Engineer: The target is a DUF5615 domain-containing protein from the Bacteroidota/Chlorobiota group: MSDPVCFYLDEHIPSAVAEGLCNRGVEVVMLSEAEMLGARDEEHLDFARRKGYVVVSHDDDFLRLMAEGHSHSGLVYVPRERSIGEMIRGLRRLADVFVGEGTTGRVEFL

The starting design is a 67-residue minibinder: PSAKEIADELGRRVAEEAKRLGLDVEYEVYERVTYVAIYKRGKMIMSVIFVASGDRVYIILQLFPIN

Co-folded model of the target and the binder:
């Protein structure tokens, strides 16, 4: 059985999403808690990869970097139109999926 | 046509063809991103993400087991 997933939320994801996930037993790391504020997108991707974290972001630059071949431990792209509730429910669901299927190189659209 | 217009047209055609094959399709178009997810019996078998950036279209394709 794989380790539980940990989501790495960038600073543009509302903290209420992190709180909602934690309340539902999902591990999350906020960008500010990882002391990565101000880092470039490549640096965030590399940090998350080294830790085995799945990046959660509105930033389509992560999608571009992945299409260019940057290695990663998983990305969940979240359109800006998603509500806090949709994000919590969607990420909670993905956490269950990822336990059985793994996350390396995987891109999900929330 | 622009990179975005190309990405959107490609996404539309993928979605239409999957529907013609009788598969369930999720198709969403955003400012720089077009997303197509294809399902069989409630399980995703394919996803395609088109990203328009500058004069380029980037494509992320993921395939999942059918069985």
């Amino acid at each position: 059985m794989s380790d539980p997933v940990c989501f790495y939320l960038d600073e543009h994801i509302p903290s209420a999403v992190a709180e909602g996930l934690c309340n539902r037993g999902v591990e999350v790391v906020m960008l500010s808690e990882a002391e990565m504020l101000g880092a470039r997108d490549e640096e965030h991707l590399d940090f998350a990869r080294r830790k085995g974290y799945v990046v959660v972001s509105h930033d389509d630059d992560f999608l571009r970097l992945m299409a260019e071949g940057h290695s990663h431990s998983g990305l969940v792209y979240v359109p800006r139109e998603r509500s806090i509730g949709e994000m919590i429910r969607g990420l909670r669901r993905l956490a269950d999926v990822f336990v059985g299927e793994g996350t390396t190189g995987r891109v999900e659209f929330l | 046509p622009s990179a975005k217009e190309i990405a959107d047209e490609l996404g539309r055609r993928v979605a239409e063809e999957a529907k013609r094959l009788g598969l369930d399709v999720e198709y969403e178009v955003y400012e720089r991103v077009t997303y197509v997810a294809i399902y069989k019996r409630g399980k995703m078998i394919m996803s395609v993400i088109f990203v328009a950036s500058g004069d380029r279209v980037y494509i992320i394709l993921q395939l999942f087991p059918i069985n």

Where do they meet?

Analyst: The structures are modelled, so every effect on binding is a prediction, not a measurement. The binder's sheet covers a hydrophobic patch formed by target Leu63 and Ala67 on a helix and Tyr77, Val107 and Phe109 on strands. Around it lie the target's charged Asp60, Asp61, Arg64, Glu68, Glu81 and Arg82. Each mutant is built on and compared with the reference, the best design so far.

Engineer: Binder Ile59 grazes target Ala67, while Ile60 rests on target Leu63 and Ala67. What verdict would you give I59Y with I60L?

Analyst: Neutral; predicted binding is flat. Tyr59 still only grazes the target, and Leu60 adds target Met66 to the old contacts. Leucine seems an even trade, and the reference stays.

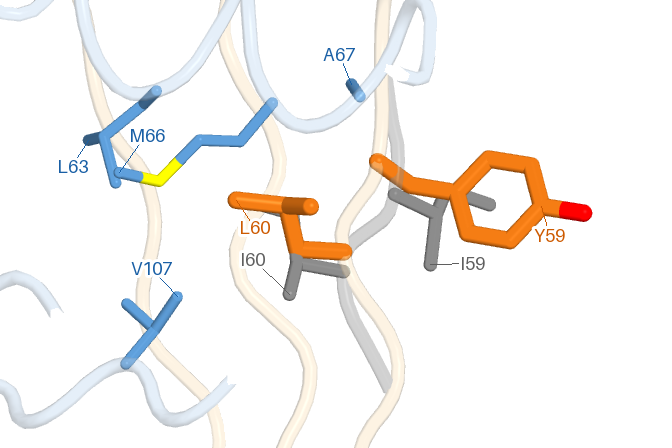
I60L and I59Y beside target Leu63, Met66, Ala67 and Val107, with old side chains gray, new ones orange and target residues blue. Here and below, any dashes link polar atoms that lie close in one sampled model; some don't hold up in repeat predictions, and the text doesn't count them.

Engineer: Binder Asn67 has no lasting target contact. Should I worry that N67Q might wreck binding?

Analyst: No, it is predicted to leave binding alone. Glutamine at this chain end also stays unengaged, which probably explains it.

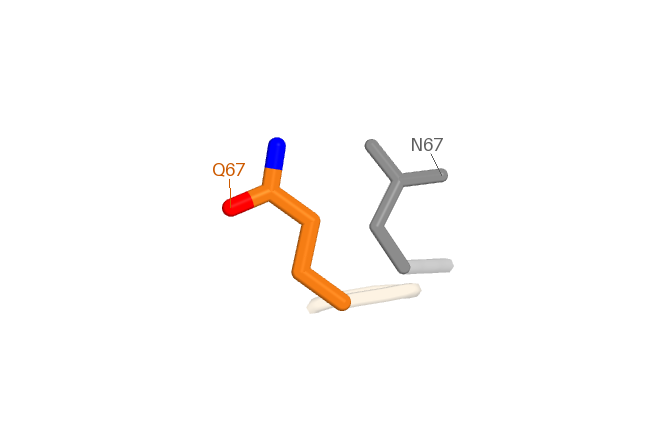
N67Q, with no target residue near enough to draw.

Engineer: Binder Met44 makes no stable contact, and Ile60 touches target Leu63 and Ala67. True or false: M44L with I60V binds less tightly than the reference.

Analyst: False; predicted binding is roughly equal. Leu44 stays uninvolved, while Val60 trades target Leu63 for Val107. A smaller aliphatic side chain appears sufficient.

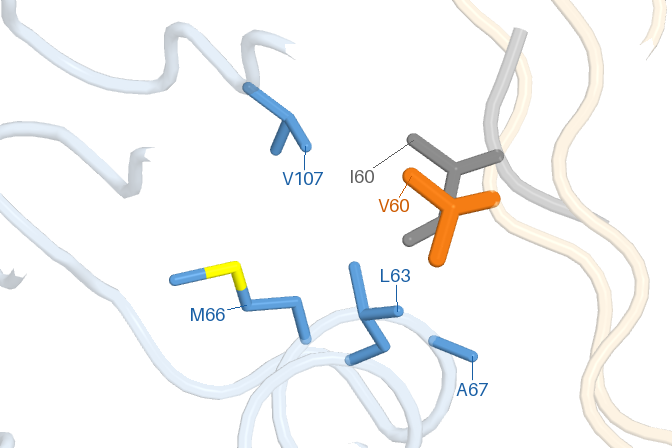
I60V with target Leu63, Met66, Ala67 and Val107.

Engineer: Binder Ile49 lies against target Leu63 and Phe109, and Gln62 hydrogen-bonds to the target's Val107 backbone. Which way does binding move for I49L with Q62V?

Analyst: Downward: predicted binding deteriorates. The mutant cannot be placed reliably, so its contacts are unknown. Valine's side chain cannot make that hydrogen bond, but either replacement could be responsible.

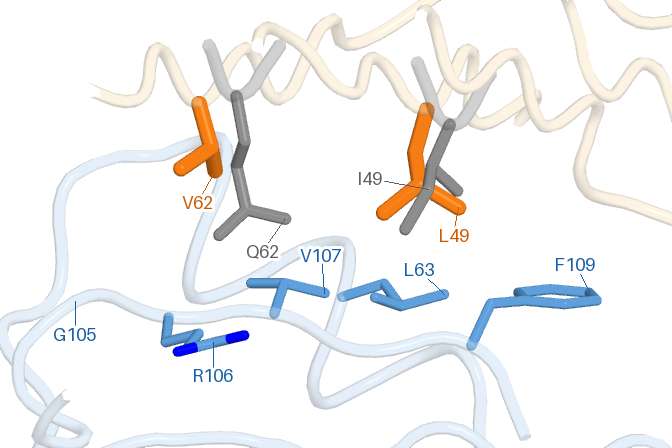
I49L and Q62V near target Leu63, Val107 and Phe109.

Engineer: Binder Tyr30, in a loop, touches target Pro79, Glu81 and Phe109 and hydrogen-bonds to Arg82. Your verdict on Y30H?

Analyst: Favourable; predicted binding rises greatly, making this the reference. His30 keeps target Pro79 and hydrogen-bonds to Glu81, while binder Val33 leaves target Phe109. The smaller polar ring probably fits this target loop better.

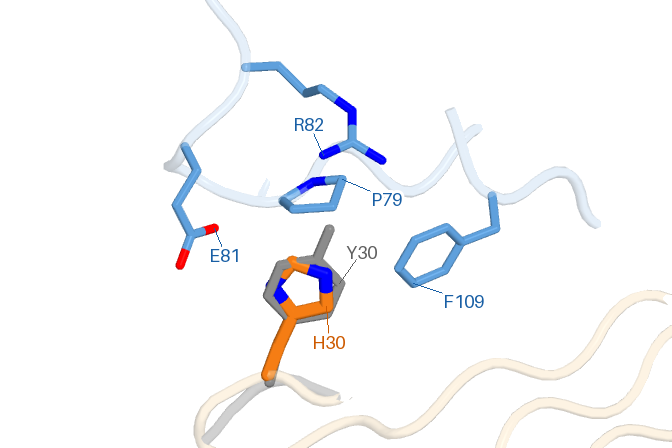
Y30H with target Pro79, Glu81, Arg82 and Phe109.

Engineer: Binder Tyr35 touches target Phe109. Binder Tyr58 covers target Arg64, Ala67 and Glu68, hydrogen-bonding to that glutamate. Should I worry about Y35E with Y58V?

Analyst: Yes, binding is predicted to worsen sharply. No dependable arrangement emerges. Removing both rings plausibly strips away too much packing, though their shares cannot be separated.

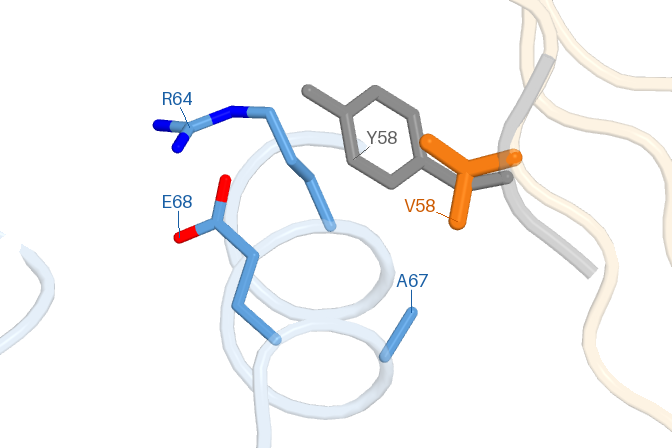
Y58V with target Arg64, Ala67 and Glu68.

Engineer: Binder Glu28 forms a salt bridge with target Arg82, and His30 meets target Pro79 and Glu81. True or false: E28M with H30R binds less tightly.

Analyst: True, far less tightly in the prediction. Met28 touches target Phe109, and Arg30 pairs with target Glu81. These apparently fail to make up for the lost Arg82 bridge and Pro79 packing.

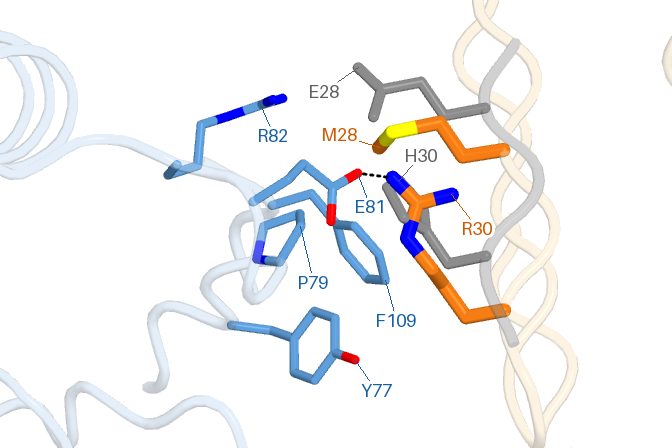
H30R and E28M among target Pro79, Glu81, Arg82 and Phe109.

Engineer: E28M with Y35M replaces the binder's partners for target Arg82 and Phe109. In which direction does binding go?

Analyst: Downward: computed binding deteriorates greatly. Both methionines touch target Phe109, but the salt bridge is gone and binder Glu31 sits near target Asp60. Lost attraction and added repulsion may both contribute.

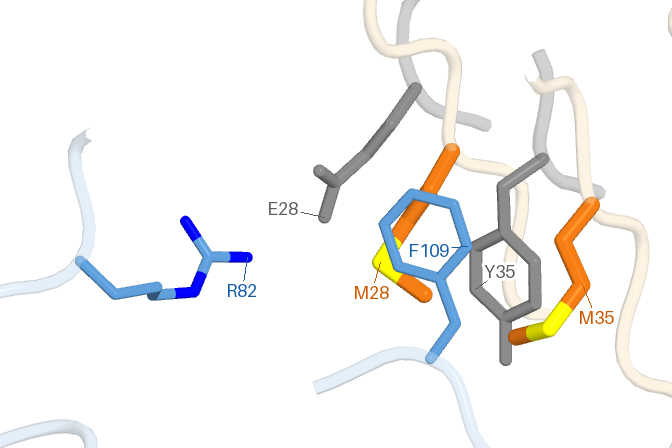
E28M and Y35M with target Arg82 and Phe109.

Engineer: Binder His30 meets target Pro79 and Glu81, and Val33 touches target Leu63 and Tyr77. How do you judge H30Y with V33I?

Analyst: Unfavourable; predicted binding falls steeply. Ile33 adds target Asp60 and Phe109, while Tyr30 regains target Phe109 but lacks the hydrogen bond to Glu81. This fits the earlier preference for histidine, although isoleucine may contribute.

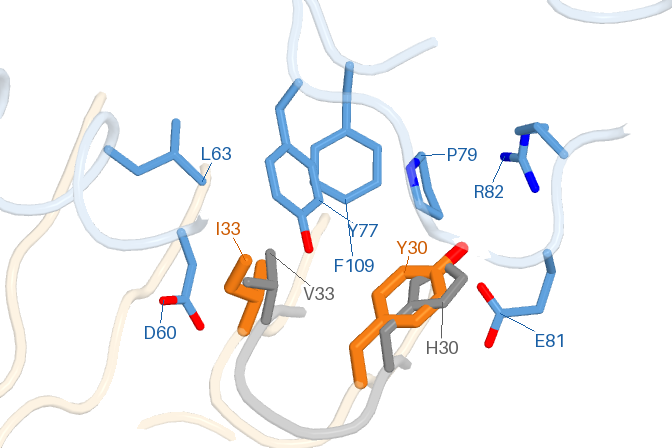
V33I and H30Y among target Asp60, Leu63, Tyr77, Pro79, Glu81 and Phe109.

Engineer: In the reference, Glu28 pairs with target Arg82, and Ile60 touches target Leu63, Ala67 and Val107. Is E28V with I60F cause for worry?

Analyst: Yes, binding is predicted to be much weaker. Val28 touches target Phe109 without a salt bridge, Phe60 trades target Leu63 for Met66, and binder Glu31 again nears target Asp60. Both charge and bulk are plausible causes.

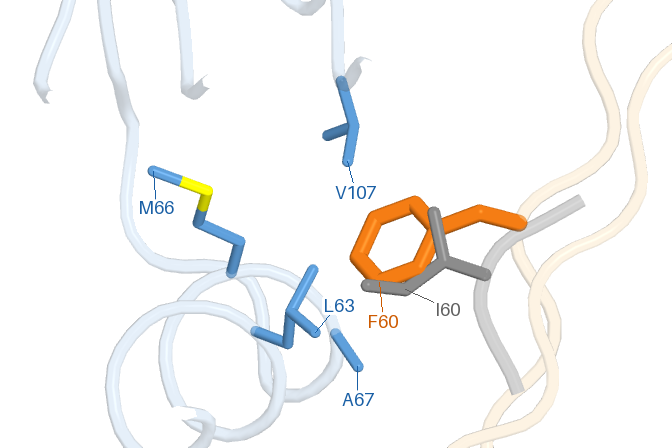
I60F with target Leu63, Met66, Ala67 and Val107.

Engineer: Binder Ile59 skims target Ala67, beside Ile60 on that same patch. True or false: I59L with I60W binds less tightly.

Analyst: True, and the predicted loss is large. Leu59 has no stable contact, and Trp60 trades target Leu63 for Met66. Binder Ile49 and Gln62 lose their packing against target Leu63 and Val107, respectively, suggesting that the big ring props the sheet away.

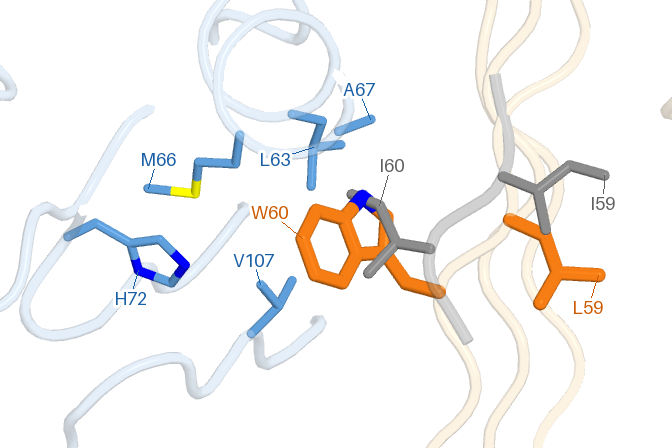
I60W and I59L near target Leu63, Met66, Ala67, His72 and Val107.

Engineer: Binder Tyr35 leans on target Phe109, and Tyr58 on target Arg64, Ala67 and Glu68. Which direction for Y35A with Y58Q?

Analyst: Downward: predicted binding deteriorates severely. The placement is too uncertain to read contacts, but lost aromatic surface is again a likely cause.

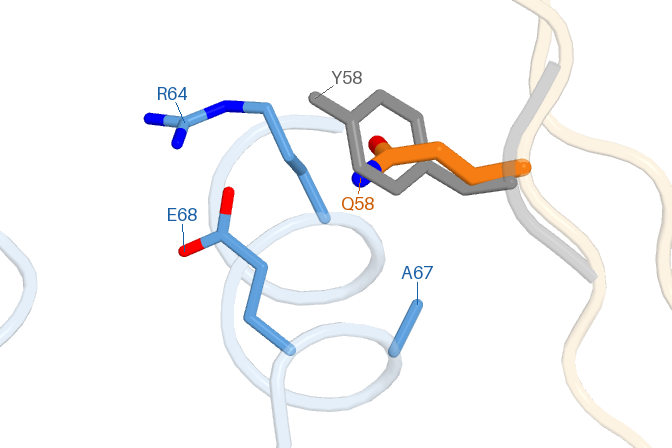
Y58Q with target Arg64, Ala67 and Glu68.

Engineer: Binder Ser53 just brushes target Arg64, and Ile60 touches target Leu63, Ala67 and Val107. What is the verdict on S53K with I60V?

Analyst: Favourable; predicted binding goes up, and both enter the reference. Lys53 forms salt bridges with target Asp60 and Asp61 and lies along Arg64. Val60 keeps isoleucine's partners, though binder Tyr58 loses its hydrogen bond. Charge pairing is the likelier explanation, since the earlier mutant containing I60V is neutral, but S53K is never seen alone.

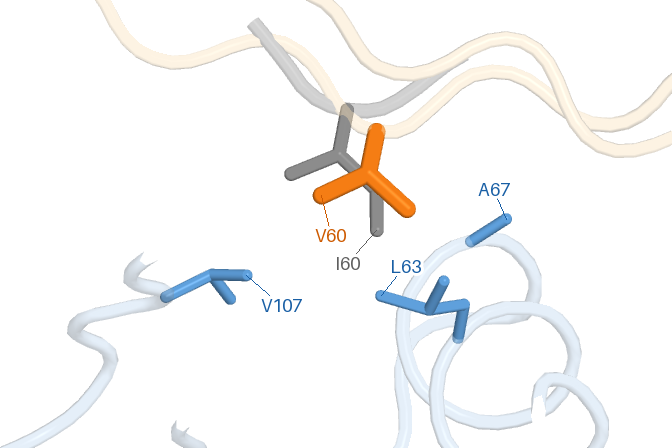
I60V with target Leu63, Ala67 and Val107.

Engineer: Binder Tyr58 still covers target Arg64, Ala67 and Glu68. Should I fear that Y58G wrecks binding?

Analyst: Yes, binding is predicted to worsen greatly. Gly58 scarcely reaches target Ala67. With the hydrogen bond already absent, this points to the ring's packing, though glycine may also loosen the strand.

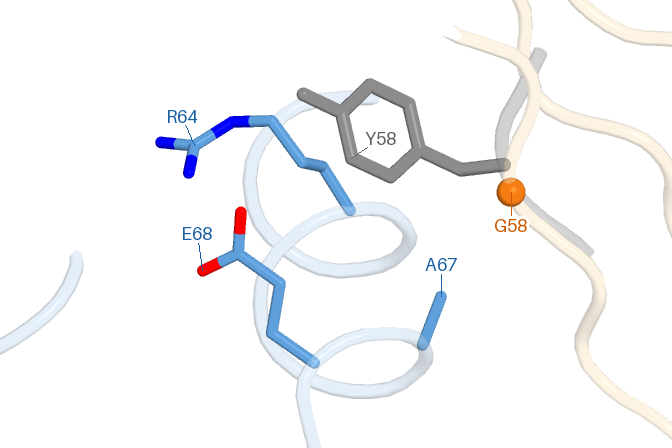
Y58G with target Arg64, Ala67 and Glu68.

Engineer: Binder Ala37 has no regular target partner. True or false: A37G binds less tightly.

Analyst: False; computed binding is roughly equal. Gly37 has no partner either, and the small packing shifts elsewhere seem to matter little.

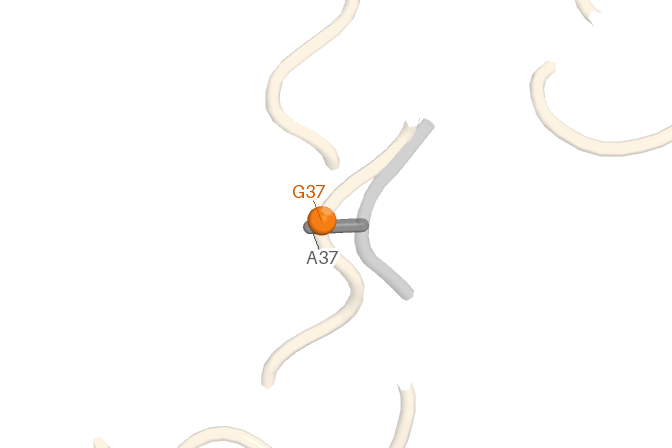
A37G, with no target residue within drawing range.

Engineer: Binder Ile49 sits against target Leu63 and Phe109. Which way does I49Y move binding?

Analyst: Neither way, by prediction, so the reference stays. Tyr49 keeps those partners, adds target Val107, and hydrogen-bonds to the target backbone at Val107 and Phe109. The cost of taking polar groups out of water may cancel the gain.

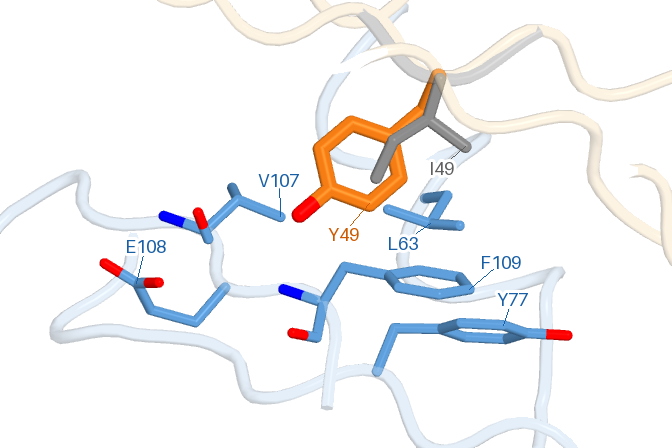
I49Y with target Leu63, Tyr77, Val107, Glu108 and Phe109.

Engineer: Binder Glu28 pairs with target Arg82, and Gln62 bonds to the target's Val107 backbone. Your verdict on E28K with Q62F?

Analyst: Unfavourable; predicted binding goes down. Lys28 hydrogen-bonds to the target's Phe109 backbone, Phe62 rests on target Gly105 and Arg106, and binder Glu31 pairs with target Arg80. These apparently do not repay the original polar interactions.

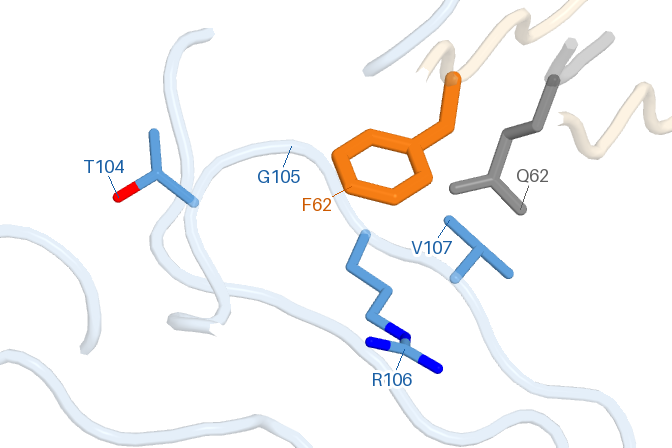
Q62F with target Thr104, Gly105, Arg106 and Val107.

Engineer: Binder Lys53 bridges target Asp60 and Asp61, while Gln62 holds target Val107. Should K53I with Q62H worry me?

Analyst: Yes, binding is expected to worsen. His62 preserves the backbone hydrogen bond, whereas Ile53 merely touches target Asp60 and Arg64. The missing salt bridges are the likelier cause, though neither replacement is isolated.

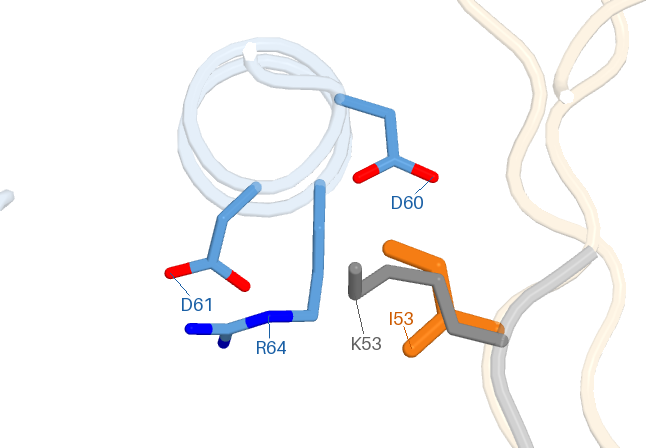
K53I with target Asp60, Asp61 and Arg64.

Engineer: Neither Asp8 in the binder's helix nor Ile38 in its sheet keeps a target contact. True or false: D8R with I38V binds less tightly.

Analyst: False; it is predicted to bind more tightly and becomes the reference. Neither new residue engages the target. Packing shifts elsewhere, with binder Glu28 reaching target Phe109, for example, but the contacts do not clearly explain the gain.

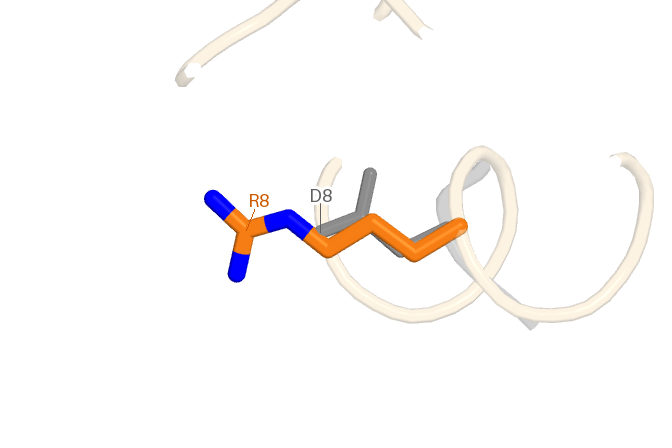
D8R, with no target residue close enough to show.

Engineer: Which design is best overall?

Analyst: The one carrying D8R, Y30H, I38V, S53K and I60V: PSAKEIARELGRRVAEEAKRLGLDVEYEVHERVTYVAVYKRGKMIMSVIFVAKGDRVYIVLQLFPIN

It is predicted to bind far better than the start, with a confidently modelled interface.

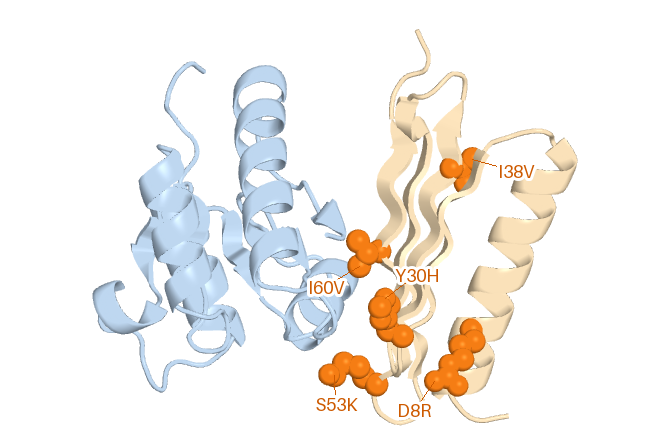
The whole final complex, with the target pale blue, the binder pale orange and side chains differing from the start as orange spheres.

Engineer: What does this target want from a binder?

Analyst: The predictions favour modest aliphatic side chains at binder positions 33, 49, 51 and 60 over the hydrophobic patch, although 49 also accepts tyrosine. Binder Tyr58 covers the target helix, and Tyr35 meets target Phe109, with firmer evidence for Tyr58.

Around the rim, they favour matched polar partners: binder His30 for target Glu81, Glu28 for target Arg82, Lys53 for target Asp60 and Asp61, and a hydrogen-bonding residue at 62 for the target's Val107 backbone. Of these, only His30 is supported by a single replacement. Binder Arg32 also pairs with target Asp60 but is never varied.

They argue against stripping the ring from 58 or restoring tyrosine at 30 and, through paired replacements, against large aromatics at 60 or giving up the charges at 28 and 53.